# Editing a minibinder against human Mucin-6 (MUC6)

Target sequence: GHCSLEGGSFVTTFDARPYRFHGTCTYILLQSPQLPEDGALMAVYDKSGVSHSETSLVAVVYLSRQDKIVISQDEVVTNNGEAKWLPYKTRNITVFRQTSTHLQMATSFGLELVVQLRPIFQAYVTVGPQFRGQTRGLCGNFNGDTTDDFTTSMGIAEGTASLFVDSWRAGNCPAALERETDPCS

Starting binder: GSEELFERAKELIDRAIEAARRGDFEEAKRLLDEAFKLIEEAARRGLDEELIEALRYAAKLVREGIEAGNPKLIRVAKWFLMVVWWEVDRR

Here is the predicted structure of the unmutated complex.
Amino acid sequence: GHCSLEGGSFVTTFDARPYRFHGTCTYILLQSPQLPEDGALMAVYDKSGVSHSETSLVAVVYLSRQDKIVISQDEVVTNNGEAKWLPYKTRNITVFRQTSTHLQMATSFGLELVVQLRPIFQAYVTVGPQFRGQTRGLCGNFNGDTTDDFTTSMGIAEGTASLFVDSWRAGNCPAALERETDPCS
Amino acid sequence: GSEELFERAKELIDRAIEAARRGDFEEAKRLLDEAFKLIEEAARRGLDEELIEALRYAAKLVREGIEAGNPKLIRVAKWFLMVVWWEVDRR
């Protein structure tokens, strides 16, 4: 399964459903029982221009009971708050520079993350077949059916990306509807 | 409880981040000093060691960002705290 986070907040789910959203928060990309130690993959978005509707990916975070790995657009990689030089290895995770413009996080549990650092900070998530039907978050549920990929954290299938994306916020952030009302007005 | 103490420490760090982003470094440093005191009190009460280390690191990143004039460190601290807070709420 492949999920992508590209350009101006464009997402393509594991079931190949594309959408775009505008937000300045941390969001849950992927949760699954297949991730060890209550693992989750998260994405951080922030303003990328003068308009509040221009947001982009600024960091990707892998979180578990053992690891809190942050890969940021500033090319800083940390684990549990400490900056790390690449290549960086734990028991189950290796983070390394794939090319001059790409970093890769490879894992023993079927998750692979590739981060493009330049020219635009983008991320590509790959999961093995064991994740089929067992994912939640912005990358969808990986069940082969695009009609329910916008399922909220409460289990409700929504017709709009904004309500779906808002339900997957991680932390105290403005809702997408509040951002659409532009604080400058 | 200990949950309230963590919430108060996080709030102080968040306020310090905002003050630093406005350029009010004296206020940011004052808020960080208060946050460190609460973090150490939480440690004495046996709050989750991993959470204590995370709070310490976030506060340290903000202070270092202010001292070095490096807003990237302050942004990283904010994102790190949001992830830690989500982890606590998830449990």
């Amino acid at each position: 399964g492949h999920c992508s986070l590209e350009g101006g907040s464009f997402v393509t789910t594991f079931d190949a459903r594309p959408y775009r959203f505008h937000g300045t928060c941390t969001y849950i990309l992927l949760q699954s029982p297949q991730l060890p130690e209550d693992g989750a993959l998260m994405a951080v978005y922030d303003k990328s221009g003068v308009s509040h509707s221009e947001t982009s990916l600024v960091a990707v975070v892998y979180l578990s009971r053992q690891d809190k790995i942050v890969i940021s657009q500033d090319e800083v990689v940390t684990n549990n708050g400490e900056a790390k030089w690449l290549p960086y290895k734990t028991r189950n995770i290796t983070v390394f520079r794939q090319t001059s413009t790409h970093l890769q996080m490879a894992t023993s549990f079927g998750l692979e993350l590739v981060v493009q650092l330049r020219p635009i900070f983008q991320a590509y998530v790959t999961v093995g077949p064991q994740f089929r039907g067992q994912t939640r978050g912005l990358c969808g549920n990986f069940n082969g059916d695009t009609t329910d990929d916008f399922t909220t954290s409460m289990g409700i299938a929504e017709g709009t990306a904004s309500l779906f994306v808002d339900s997957w916020r991680a932390g105290n952030c403005p809702a997408a509807l509040e951002r659409e009302t532009d604080p400058c007005s | 409880g200990s949950e309230e103490l963590f919430e108060r420490a996080k709030e102080l760090i968040d306020r310090a981040i905002e003050a630093a982003r406005r350029g009010d470094f004296e206020e940011a440093k004052r808020l960080l000093d208060e946050a460190f005191k609460l973090i150490e009190e939480a440690a004495r009460r046996g709050l989750d060691e991993e959470l204590i280390e995370a709070l310490r690191y976030a506060a340290k990143l903000v202070r270092e960002g202010i001292e070095a004039g490096n807003p990237k460190l302050i942004r990283v601290a904010k994102w790190f705290l949001m992830v830690v807070w989500w982890e606590v709420d998830r449990r």

All structures and binding outcomes here are computed predictions, not measurements.

## Step 1: L73->W and F80->L

Both edits sit in binder helix 4. The starting design has no reliable placement on the target, so the old residues' contacts are unknown. With these edits, the predicted grip is just as poor. There is still no interface to interpret, and the starting design stays.

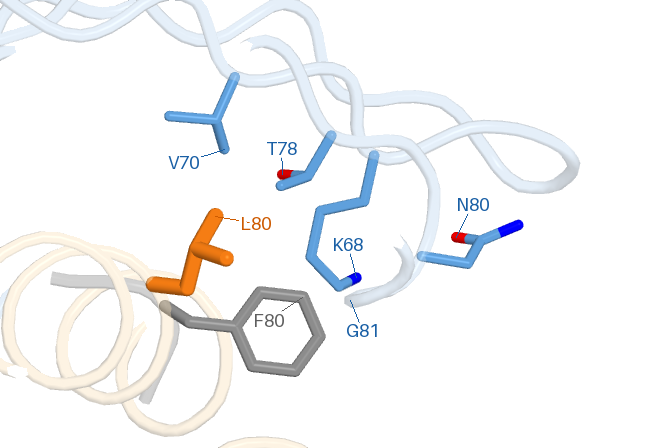
Binder edit F80->L (old side chain gray, new orange) is shown with target K68, V70, T78, N80 and G81 (blue). Only one of the repeated predictions is pictured each time, with dashes for its possible hydrogen bonds; some don't hold up in repeat predictions, and the text doesn't count them.

## Step 2: E50->T and V83->L

This removes a charge from binder helix 3 and lengthens a hydrophobic side chain in helix 4, again with no known contacts. The binder bearing both is predicted to engage MUC6 as poorly as the start. Its placement remains uncertain, and neither edit is kept.

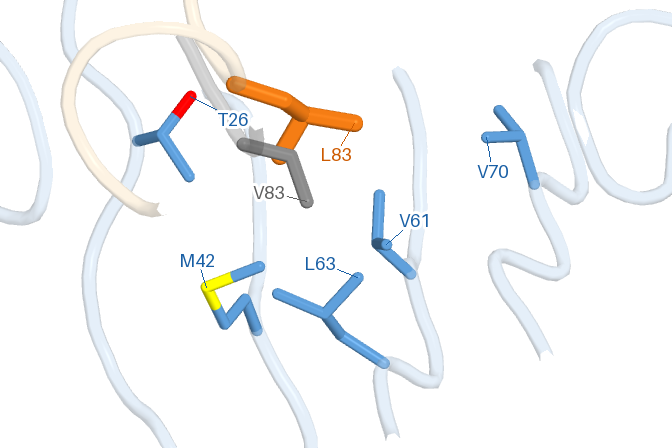
Binder edit V83->L is shown with target T26, M42, V61, L63 and V70.

## Step 3: F80->L and W86->F

Two aromatic residues in binder helix 4, neither with established partners, become smaller. After these edits, the binder is expected to bind far more tightly, and it becomes the best design so far.

Binder L80 rests against target K68 and V70, while F86 meets target I28, M42 and A170. Leucine suits valine and the hydrocarbon stem of lysine, and a phenyl ring suits the second, nonpolar patch. Better fit is a plausible explanation, but this step cannot divide the credit.

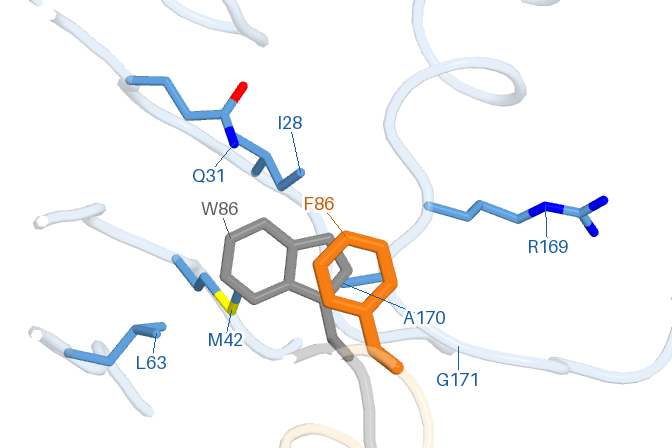
Binder edit W86->F is shown with target residues including I28, M42, L63 and A170.

## Step 4: G65->A and M82->V

Binder G65, in helix 3, has no lasting target contact. M82, in helix 4, grazes target C25, T26, A170 and C173. Versus the best design so far, the pair is predicted to bind better, and both edits carry forward.

A65 also stays off the target, and V82 only brushes target T26, A170 and G171, so contacts explain little. Alanine may steady the helix better than glycine, though neither edit is tested alone.

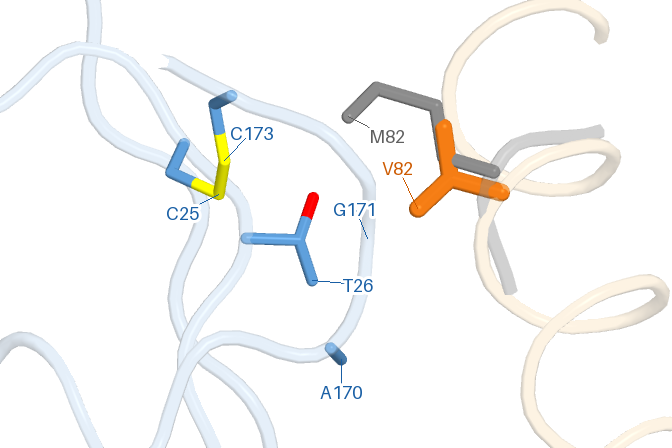
Binder edit M82->V is shown with target C25, T26, A170, G171 and C173.

## Step 5: A65->G, V82->Q and F86->W

Binder A65 has no target partner, V82 has its light contacts, and F86 lies against target I28, M42 and A170. With all three edits in place, modelled binding is about the same, and none is kept.

Q82 hydrogen-bonds to the backbone of target N172, and W86 covers the same patch as phenylalanine. This variant differs from the start only by L80 and Q82, which suggests that shrinking residue 86 is not essential to the gain in step 3.

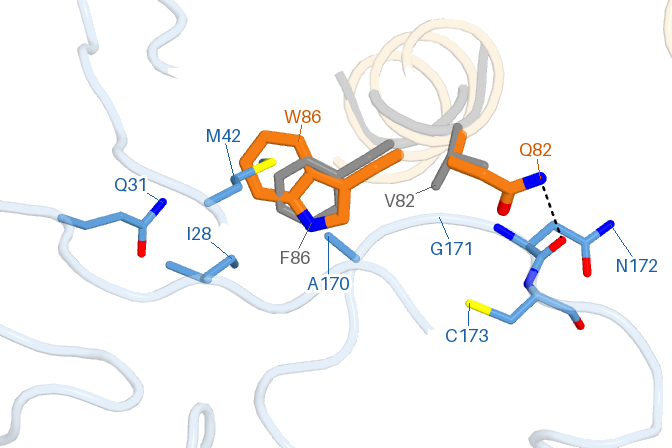
Binder edits F86->W and V82->Q are shown with target residues including I28, M42, A170 and N172.

## Step 6: L80->W and R90->H

In binder helix 4, L80 sits against target K68 and V70, and R90 skims target Q31. Against the best design so far, this pair loses heavily on predicted binding and is dropped.

The binder can no longer be placed reliably. Tryptophan may be too bulky at 80, which would fit the poor results with F80, but R90->H could also contribute.

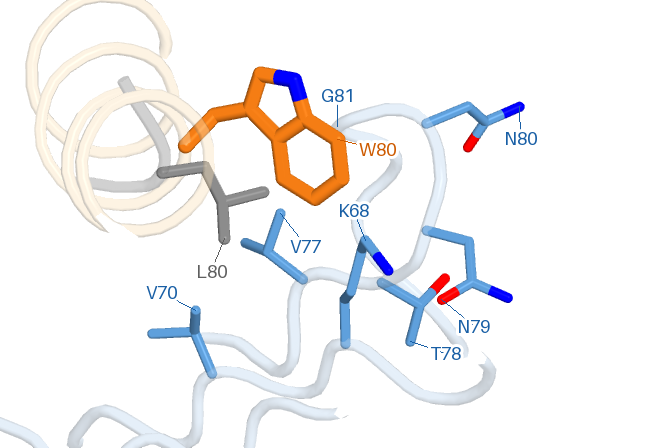
Binder edit L80->W is shown with target residues including K68, V70, T78 and N80.

## Step 7: K37->E

This reverses a charge in binder helix 2, where K37 makes no consistent target contact. With K37->E, the computed grip is about the same, so lysine stays.

E37 finds no partner either, which probably explains the tie. Elsewhere, binder R91 comes near the like-charged target R65, with no evident net cost.

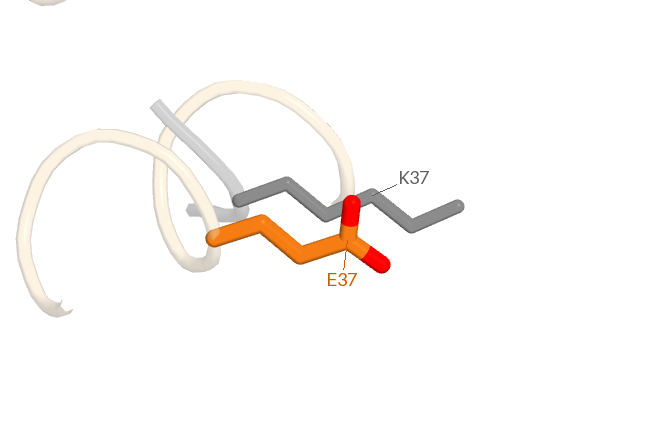
Binder edit K37->E is shown, with no target residue close enough to draw.

## Step 8: K78->A

Binder K78 belongs to helix 4 but has no stable contact with MUC6. The binder bearing A78 is predicted to engage as tightly as the best design so far, and the edit is not kept.

A78 likewise stays clear of the target. Binder V82 settles against target T26 and binder R91 approaches target R65, but these shifts apparently add up to little.

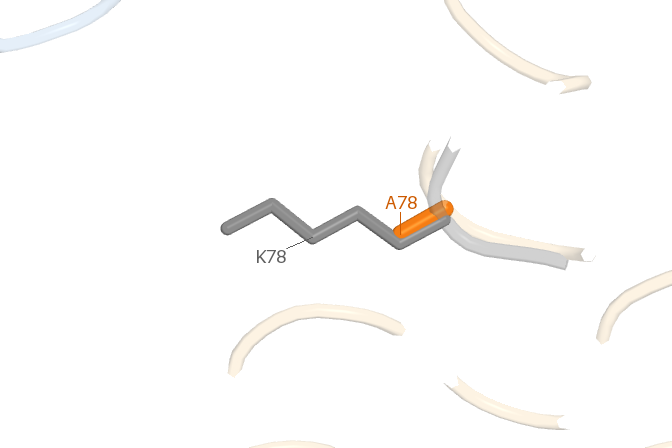
Binder edit K78->A is shown, with no target residue in drawing range.

## Step 9: A77->V and F86->W

In binder helix 4, A77 has no regular target partner, while F86 contacts target I28, M42 and A170. After these edits, the binder is expected to bind slightly more tightly, and both carry forward.

V77 stays off the interface. W86 keeps the old partners and adds target L63, so the larger ring may cover more nonpolar surface. However, W86 lacks that contact in step 5, and V77 could be helping indirectly.

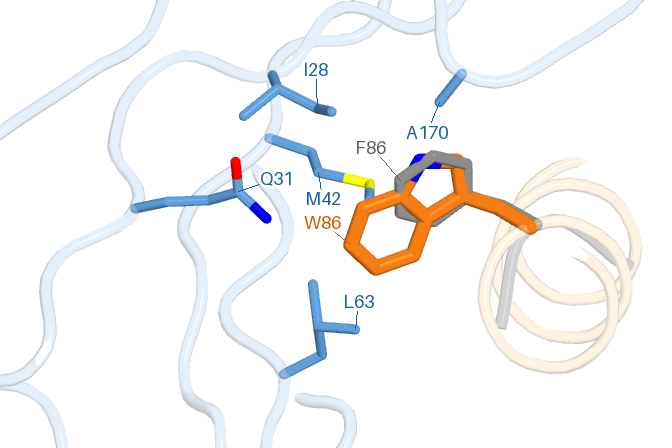
Binder edit F86->W is shown with target I28, Q31, M42, L63 and A170.

## Step 10: L61->H, W79->A and W86->Y

Binder L61, in helix 3, brushes target N80 and G81. In helix 4, W79 lies across target strand residues V44, V58, A59 and S72, and W86 covers target I28, M42, L63 and A170. Versus the best design so far, predicted binding is far worse, and the edits are discarded.

No dependable complex remains. Stripping the broad indole ring from position 79 is a likely cause, but the more polar H61 and Y86 may share the blame.

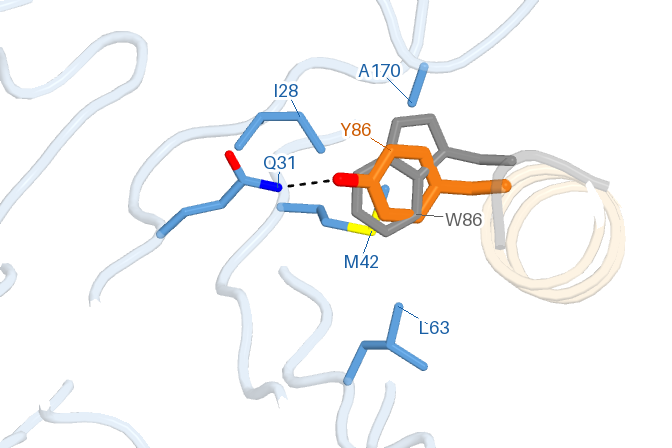
Binder edit W86->Y is shown with target I28, Q31, M42, L63 and A170.

## Step 11: K78->A

The edit returns in a binder that now carries V77 and W86, with K78 still lacking a target partner. With alanine in place, modelled binding is essentially unchanged, and K78 stays. A78 gains no contact, again suggesting that the interface does not need this lysine.

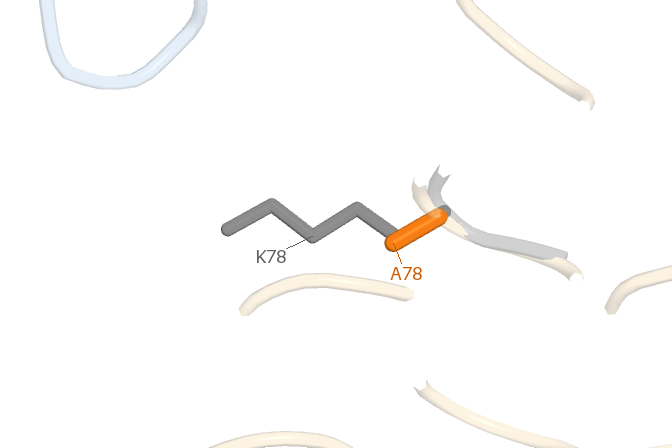
Binder edit K78->A is shown, with no target residue near enough to appear.

## Step 12: A54->E and K78->R

Neither binder A54, in helix 3, nor K78 holds a target contact. Against the best design so far, the pair loses slightly on predicted binding and is dropped.

E54 remains off the target, and R78 just reaches target P174. These contacts do not explain the small loss.

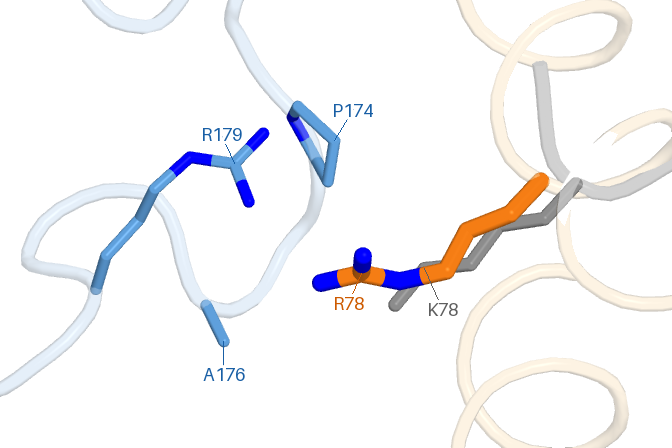
Binder edit K78->R is shown with target P174, A176 and R179.

## Step 13: R90->N

Binder R90, near the end of helix 4, lightly touches target Q31 and D38. With R90->N, the predicted grip is about the same, so arginine stays.

The shorter asparagine loses those contacts, while binder V82 leans on target A170. R90 therefore seems to contribute little, which points more toward L80->W as the problem in step 6.

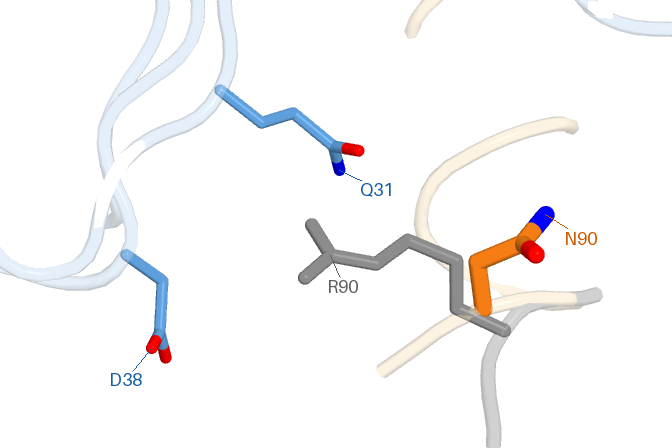
Binder edit R90->N is shown with target Q31 and D38.

## Step 14: K37->E and K78->R

Neither binder lysine has a persistent target contact. The binder bearing both edits is predicted to engage as tightly as the best design so far, and neither is kept. The new side chains also lack steady partners, the probable reason for the tie.

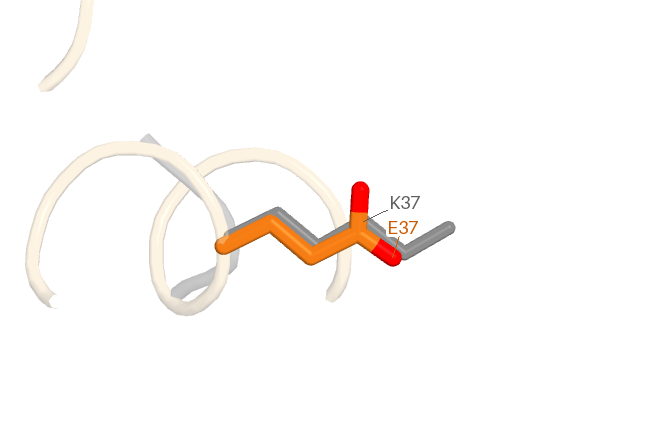
Binder edit K37->E is shown, with the target too distant to draw.

## The final design and what MUC6 wants

The best design overall comes from step 9 and is predicted to bind far better than the start. It carries G65->A, A77->V, F80->L and M82->V, with W86 restored.

Final binder: GSEELFERAKELIDRAIEAARRGDFEEAKRLLDEAFKLIEEAARRGLDEELIEALRYAAKLVREAIEAGNPKLIRVVKWLLVVVWWEVDRR

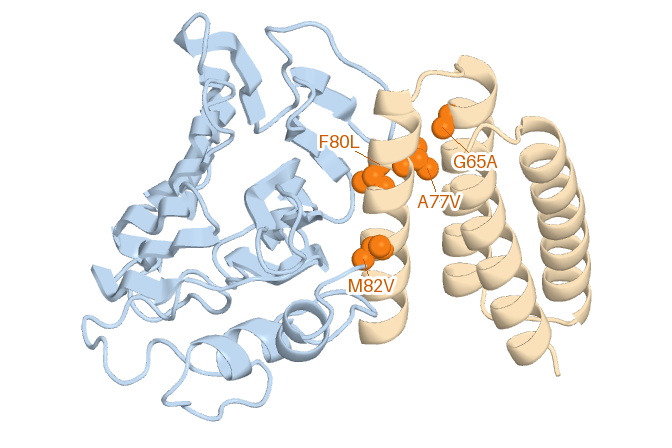
The final complex shows the target in pale blue and the binder in pale orange, with side chains that differ from the start as orange spheres.

The predictions favor a hydrophobic face on binder helix 4 laid against the target's strands. That means a large aromatic at 79 for target V44, V58 and A59, leucine at 80 for target K68 and V70, and tryptophan or phenylalanine at 86 for target I28, M42 and A170. Binder V76 adds contact with target V70 and T78, and V83 with target L63 and K68.

Polar contacts accompany this face, though no step tests them. Binder R75 and E87 form salt bridges with target D74 and K68, respectively, and binder Y57 hydrogen-bonds to target N80.

Binder positions 37, 78 and 90 offer no predicted gain with the residues tried. The predictions argue against aromatic bulk at 80, and against trimming W79 while making 61 and 86 more polar, although both warnings rest on combined edits.